Q: Which surface of the target, a bacterial pyridoxal-phosphate dependent enzyme, does this 63-residue minibinder cover?
The target: MRFVCSHCGHLEEATTRKYRCDCGGLWKLDFKPPVFDPALIDRHEWSIFRYRAFLPLEDDGGTGRIDAGQAGSSEAATGRTASGASWRSVSLGEGLTPIIRLYDDVLLKMDYCMPTLSFKDRGAAVLIAHCKAIGIDSVIQDSSGNAGNSIAAYSARAGIRCEIFVPEGTSPAKIAMIRAHGAQVTIVPGSRDHCAEVCRENVEQEHAYYASHVYNPFFYEGTKTYLYEVWEQLGRIPAHLFLPLGNGTLFLGVMKV
The starting binder: MDFTIIKLTKNPDGGFTARISHITDDGVTSEFQDFPADDDNTEDSVQRRIIESLPGDVLIPVG

Here is the predicted structure of the unmutated complex.
């Protein structure tokens, strides 16, 4: 599986730690999911990984199982079954959120009902599953909001070290929440744009993985599970999806379906 | 399957732009609708008018 540069078309193995092409272009994932077929949904899996037939996961350990609380199993030493089992050890049971009829023909999809209370968990679950599968043991992210909180939680679940860069002035409650997952928080003086730049420079110097909800296509592959889930719950796609202000990453995930 | 995606954005001048993407078996086409900055175009009033103008069911992601 490979990244394709959206600017110059350069191909790179998706196991790369580069968060963008050397030319500065953004990565797209060279992944061709099967045509959507409800028969491919794993109805015994209660997370977004029920849609894993349509996700860019290295599969499949098949019946490979990682029991919670069986630390030190020697069967995991090879790492080969980890790619099929990586999502099992990363999932927090995210997804299958309620659809509530507000009135008449207006429905709400309640992605507040997620492990970290936002739809960002769809993206973080898939991105961190990819990180686990390729042997990443440390990630860096520069969001003080829902994306950073979600990456911190999923990194902790996966046993991956997590550092979150936030701009000076970030509320103490947001910092405390990120730290409560066990992530390191680095506070950067100056603007949010400067914070992001400092974060990216550290990624390049420290051999860490940039777990960015902005740059990394695996995050958007996770947020596309929203539309599969709506179809499964309703038996159809509604005539209109109305994305209110601030839902840009969900929009990109929906467009990939 | 055929459906639309409506993405609302607040413009720097205080107005709004709705990007309306039509998803069909043949591909995606987009059009834009502008709501200029003025007293009648608040965030709530623009969102309500768009939702109420749409024929058929509307799904709104929250969270």
């Amino acid at each position: 599986m490979r990244f394709v540069c959206s600017h110059c078309g350069h191909l790179e193995e998706a196991t790369t730690r580069k968060y963008r092409c050397d030319c500065g272009g953004l990565w797209k994932l060279d992944f061709k999911p099967p045509v959507f077929d409800p028969a491919l949904i794993d109805r015994h899996e209660w997370s977004i990984f029920r849609y894993r037939a349509f996700l860019p996961l290295e599969d499949d350990g098949g019946t490979g199982r990682i029991d919670a609380g069986q630390a030190g199993s020697s069967e995991a030493a090879t790492g080969r079954t980890a790619s099929g089992a990586s999502w099992r050890s990363v999932s927090l049971g995210e997804g299958l959120t309620p659809i509530i009829r507000l009135y008449d023909d207006v429905l709400l999809k309640m992605d507040y009902c997620m492990p970290t209370l936002s739809f960002k968990d769809r993206g973080a679950a898939v991105l961190i599953a990819h990180c686990k599968a390729i042997g990443i043991d440390s990630v860096i992210q520069d969001s003080s909001g829902n994306a950073g909180n979600s990456i911190a939680a999923y990194s902790a679940r996966a046993g991956i070290r997590c550092e979150i860069f936030v701009p000076e002035g970030t509320s103490p409650a947001k910092i405390a929440m990120i730290r409560a997952h066990g992530a390191q928080v680095t506070i950067v003086p100056g603007s949010r744009d400067h914070c992001a730049e400092v974060c990216r420079e550290n990624v390049e110097q420290e051999h860490a993985y940039y777990a960015s909800h902005v740059y990394n296509p695996f995050f958007y592959e996770g947020t596309k599970t929203y539309l599969y889930e709506v179809w499964e719950q309703l038996g159809r796609i509604p005539a209109h999806l109305f994305l209110p202000l601030g839902n840009g990453t969900l929009f990109l995930g929906v467009m990939k379906v | 399957m055929d459906f639309t995606i409506i993405k609302l954005t607040k413009n720097p001048d205080g107005g709004f732009t709705a990007r309306i993407s039509h998803i069909t078996d043949d591909g995606v086409t987009s059009e834009f609708q502008d709501f200029p900055a003025d007293d009648d175009n608040t965030e709530d009033s623009v969102q309500r008018r768009i939702i109420e103008s749409l024929p058929g069911d509307v799904l709104i992601p929250v969270g």

A: It covers a largely hydrophobic stretch of strands and neighbouring helices. The binder's first strand pairs with target residues A239 to L243, while its last runs between that segment and target residues D105 to D111. Residues numbered up to 63 are the binder's, and those above 100 are the target's. Every structure and binding outcome here is computed, not measured.

Q: The first round makes two edits, F3L and I50T. F3 rests on the target's I237, A239 and L241, and I50 on F242. Keep or toss?

A: Either, as predicted binding is about the same. L3 touches L227, I237 and H240, and T50 still reaches F242, so both sites seem to tolerate something smaller. The start remains the working design.

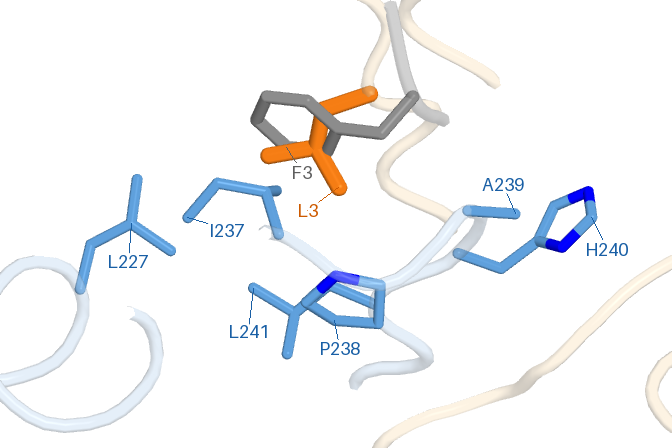
F3L near the target's L227, I237 and L241, with the old side chain gray, the new one orange and target residues blue. In every panel, a dashed line is a polar contact in that particular model; the description keeps to bonds found in a majority of the models.

Q: Next are F3D and I60V. I60, in the last strand, contacts V106, L108, F242 and P244. Is predicted binding preserved, improved or reduced?

A: Sharply reduced, with no reliable bound structure to inspect. Placing a charge on F3's nonpolar patch may be costly, but the two edits cannot be separated.

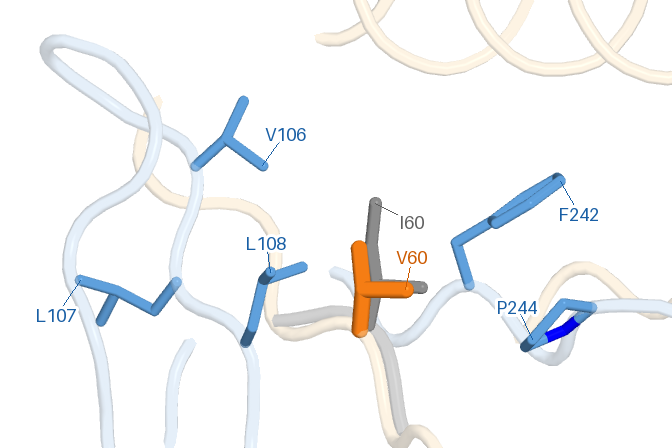
I60V beside the target's V106, L108 and F242.

Q: T4 pairs with the backbone of A239 and L241 and hydrogen-bonds to H240. L59 nestles among L107, K109, Y226, V230, P238 and L241. Is T4Q with L59E a gain or a loss?

A: Seemingly a large loss, and again the prediction gives no trustworthy placement. Burying glutamate in leucine's mostly oily pocket is a plausible cause, though Q4 may contribute.

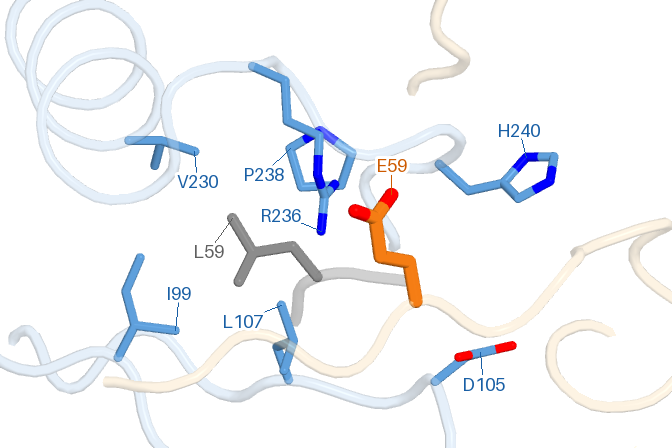
L59E, laid onto the earlier design's pose, near the target's L107, V230 and P238.

Q: E43, in the binder's helix, leans on L245, and I60 lies against V106, L108, F242 and P244. Is E43R with I60L better, worse or the same as the working design?

A: About the same in prediction, so neither is adopted. R43 still touches L245, suggesting that charge matters little there. L60 gives up P244 but retains the other neighbours and the strand pairing.

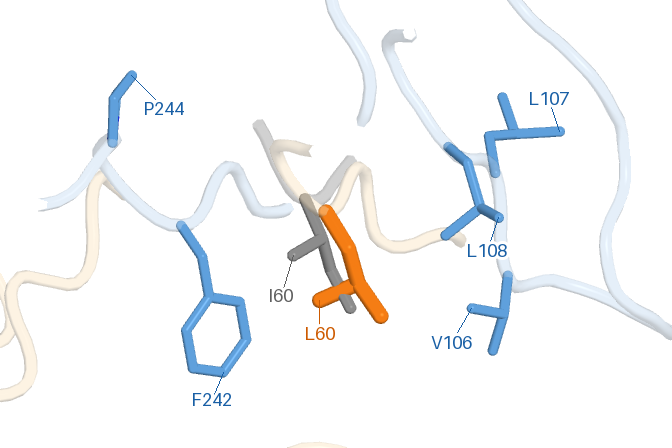
I60L among the target's V106, L108, F242 and P244.

Q: I5 sits against L241, L243, F251 and V254. I5F, together with I60V at the V106 and L108 site: keep or toss?

A: Toss; modelled binding worsens. F5 loses F251 and V254, while V60 trades V106 for F251. The ring may fit poorly, or valine may underfill its site.

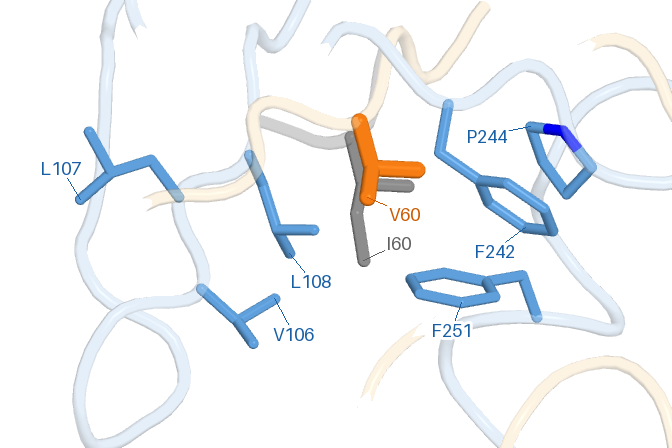
I60V with the target's V106, L108, F242 and F251.

Q: T4 hydrogen-bonds to H240, and V62 touches L108, M110 and Y112. After T4E and V62N, is binding expected to hold, improve or fall?

A: It is expected to fall. E4 retains threonine's hydrogen bonds. N62 adds a backbone bond to Y112 but packs only against M110, so lost hydrophobic cover is a likely explanation.

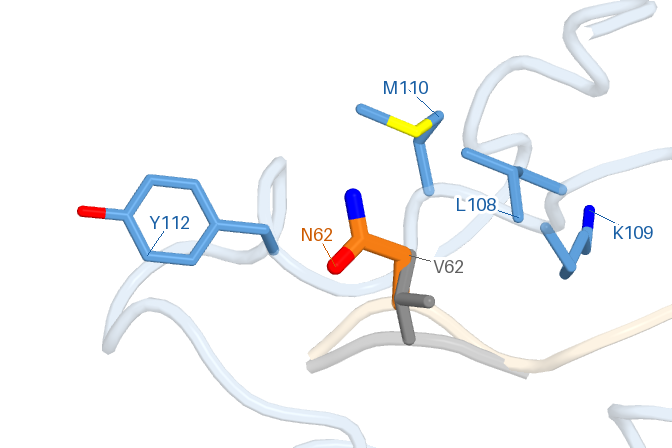
V62N beside the target's L108, M110 and Y112.

Q: I50 touches F242, and the loop residue D57 forms a salt bridge with R236 beside D105 and P238. Do I50V and D57E make a gain or a loss?

A: Seemingly neither; the prediction is a wash. V50 still meets F242, and the longer E57 preserves the salt bridge while shifting from D105 to L107. These conservative edits appear to do the same jobs, and the working design stands.

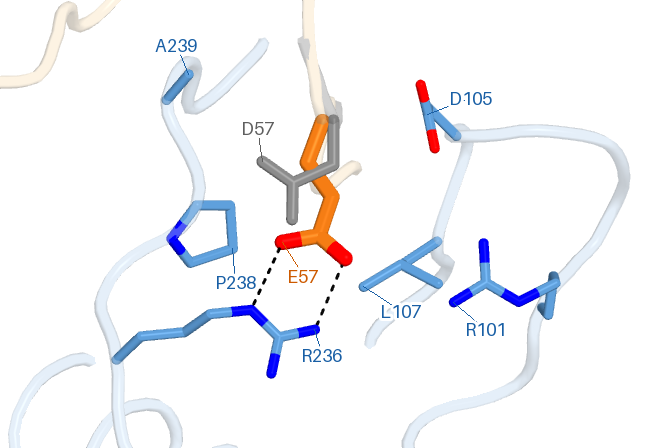
D57E near the target's D105, L107 and R236.

Q: Now I5L and P61Q. I5 contacts L241, L243, F251 and V254, and P61 contacts Y226, L243, P244 and L250. Better, worse or the same?

A: Better, by prediction, and this becomes the working design. L5 reaches M255 as well. Q61 hydrogen-bonds to D111 and pairs with the backbone of F242, plausibly because it has the backbone NH that proline lacks. Either edit could be responsible.

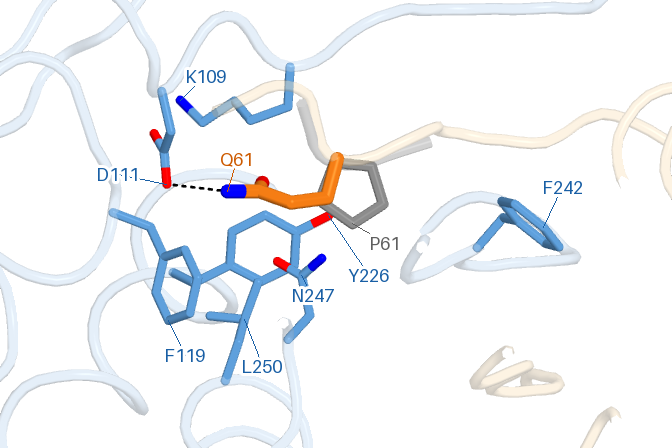
P61Q among the target's D111, Y226, F242 and L250.

Q: F3 now touches L227, I237, L241 and V254, and K7 touches G248 and F251. F3Y with K7L: keep or toss?

A: Keep; predicted binding improves, and both edits join the working design. Y3 retains all those neighbours except V254. L7 adds L243 and N247, and leucine probably suits this largely nonpolar spot better than charged lysine, though its effect is not isolated.

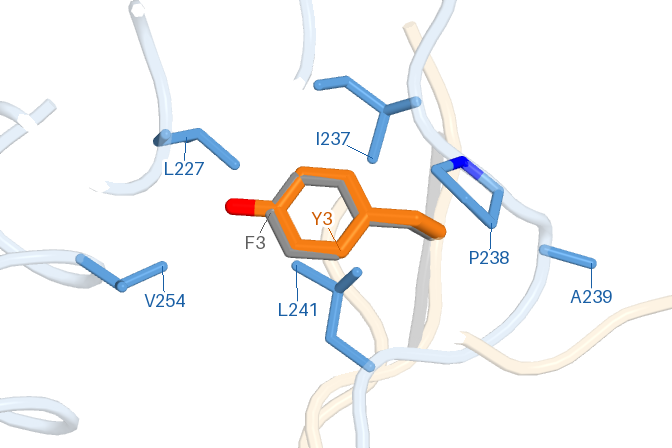
F3Y beside the target's L227, I237 and L241.

Q: L5 lies among L241, L243, F251, V254 and M255, and the terminal G63 makes a backbone hydrogen bond with F119. Do L5F and G63E preserve, improve or reduce modelled binding?

A: They reduce it. F5 has the same neighbours, but E63 merely rests against F119 without the bond, and L7, L8 and Q61 each lose a contact. Crowding by the ring or the lost bond could account for it.

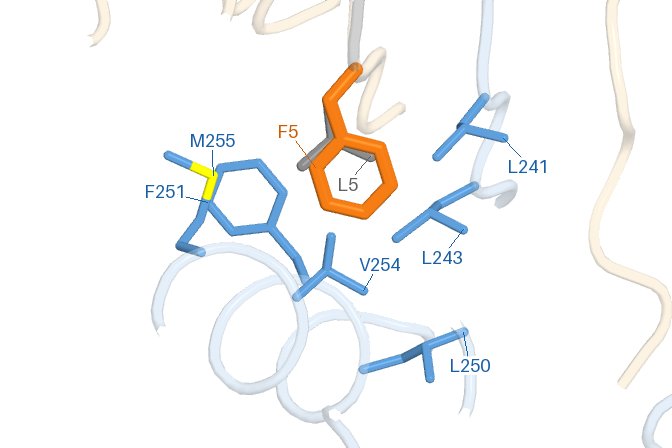
L5F among the target's L241, L243, F251, V254 and M255.

Q: L7 contacts L243, N247, G248 and F251, while the helix residue I51 only grazes V106. Is L7H with I51F a gain or a loss?

A: A predicted loss. F51 settles against Y103 and V106, but H7 retains only N247 and F251, and L8 slips off F242 and P244. Poorer packing along the first strand may outweigh what the new phenylalanine adds.

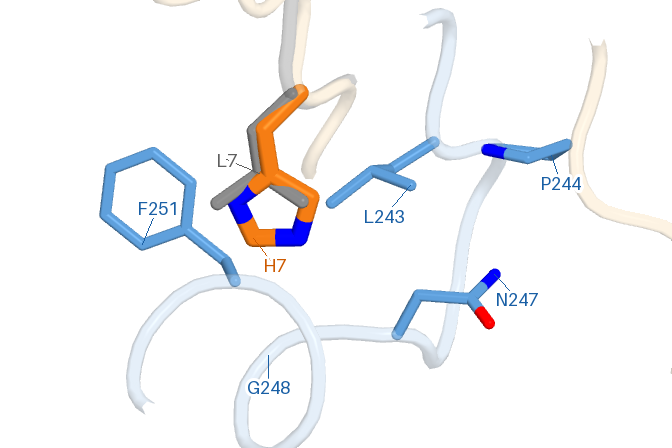
L7H near the target's L243, N247 and F251.

Q: L5 occupies the hollow between L241 and M255, and L54, in a loop, rests on H240. Are L5A and L54K better, worse or the same as the working design?

A: Worse, in the prediction. K54 still touches H240, but A5 reaches only F251. Alanine probably leaves the hydrophobic hollow underfilled.

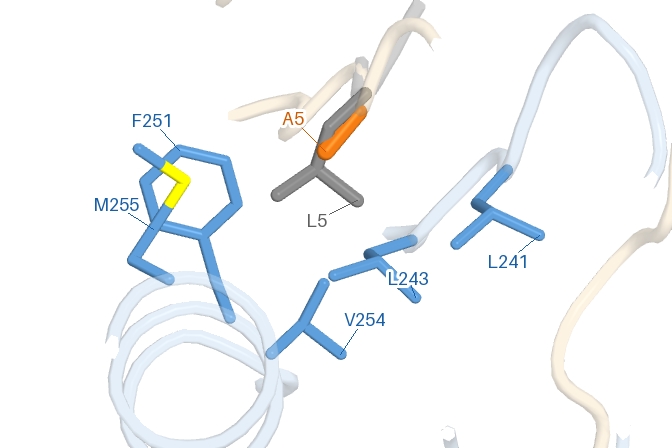
L5A facing the target's L241, L243, F251 and V254.

Q: L8 covers F242, P244 and L245, and L54 covers H240. L8H with L54R: keep or toss?

A: Toss; computed binding is far worse. Both new residues retain their predecessors' neighbours, so contacts alone do not explain the drop. Polar histidine on a nonpolar patch, or arginine beside H240, may be unfavourable.

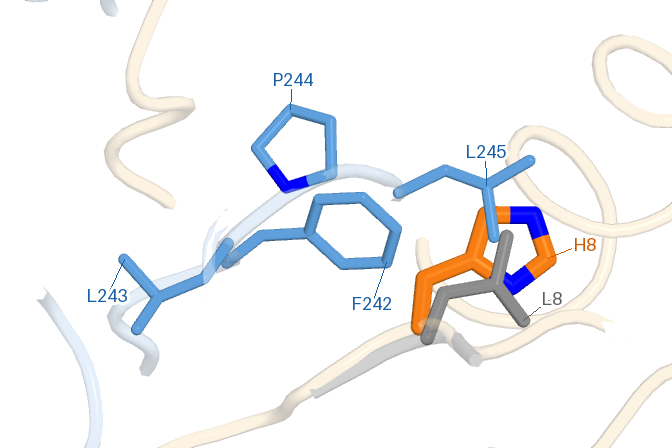
L8H against the target's F242, P244 and L245.

Q: With L7 against L243, N247, G248 and F251, and L54 against H240, is binding preserved, improved or reduced by L7Y and L54T?

A: Reduced, as modelled. Y7 retains those contacts and even hydrogen-bonds to the backbone of G248, T54 stays on H240, and L8 loses P244. The cause is unclear, although every pair that replaces L54 has fared worse.

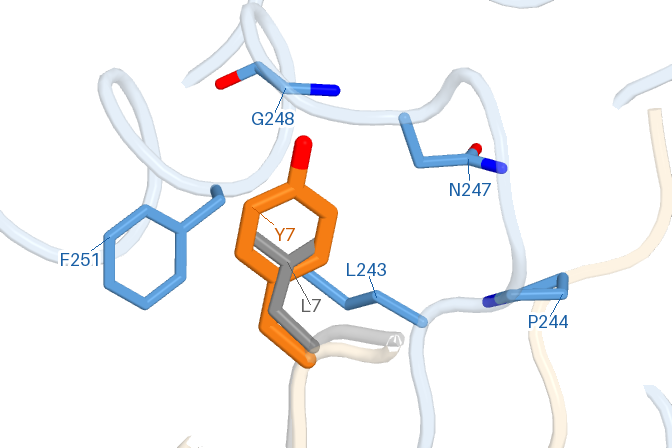
L7Y beside the target's N247, G248 and F251.

Q: L5 touches L241 and L243 on the target's strand and F251, V254 and M255 on its helix. K10 lies on L245. Is L5P with K10Y a gain or a loss?

A: A large predicted loss. P5 retains the helix contacts but loses L241 and L243, and Y10 hardly reaches L245. Proline is a poor strand former and may distort this paired segment.

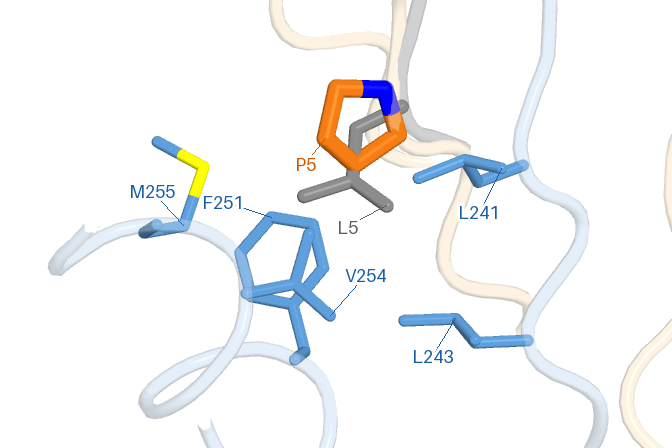
L5P near the target's L241, L243 and F251.

Q: L8 sits on F242, P244 and L245, and R19, in the second strand, on F251. Are L8M and R19Q better, worse or the same?

A: The same, as far as the prediction goes, so the working design is unchanged. M8 and Q19 maintain those contacts. Methionine's success in standing in for leucine suggests that position 8 accepts other flexible, nonpolar side chains.

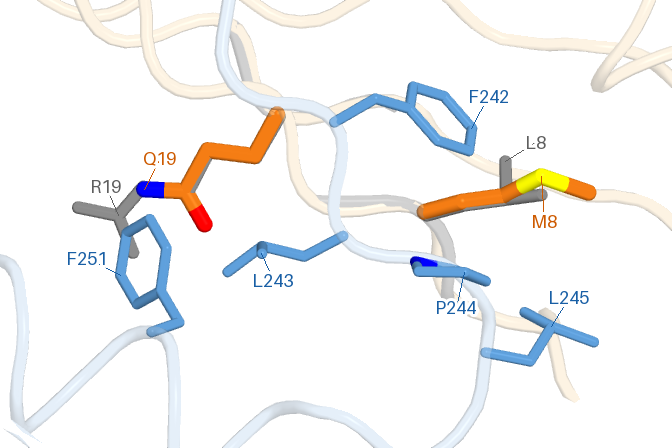
L8M and R19Q with the target's F242, L245 and F251.

Q: Which design comes out best overall?

A: The one carrying F3Y, I5L, K7L and P61Q. It is predicted to bind better than the start, with a confidently modelled interface.
Its sequence: MDYTLILLTKNPDGGFTARISHITDDGVTSEFQDFPADDDNTEDSVQRRIIESLPGDVLIQVG

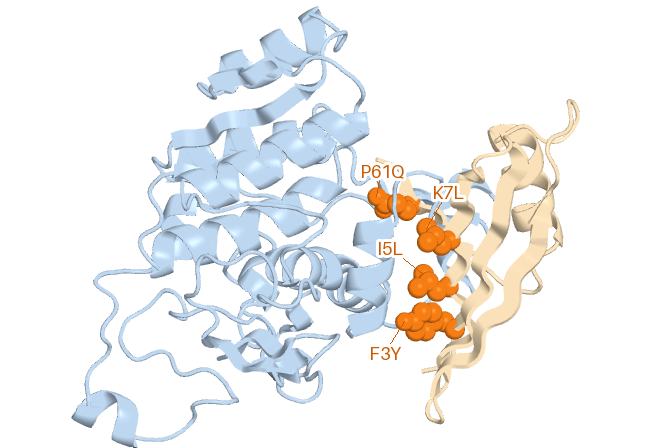
The whole final complex, with the target pale blue, the binder pale orange and the side chains that differ from the start as orange spheres.

Q: What does this target want from a binder?

A: The predictions favor two strands, binder positions 3 to 8 and 58 to 62, that pair with the target's backbone and cover its hydrophobic side chains. They favor leucine at 5 and 7 against L243 and F251, tyrosine at 3 by I237, and leucine or methionine at 8 over F242. In the last strand, they favor leucine at 59, isoleucine or leucine at 60, valine at 62, and glutamine at 61, which can bond to both D111 and F242. Either acid at 57 can reach R236, and positions 19, 43 and 50 look tolerant.

Because the edits come in pairs, the warnings are inferences. The predictions argue against acids at 3 or 59; proline, alanine or phenylalanine at 5; histidine or tyrosine at 7; histidine at 8; and polar replacements for L54 or V62.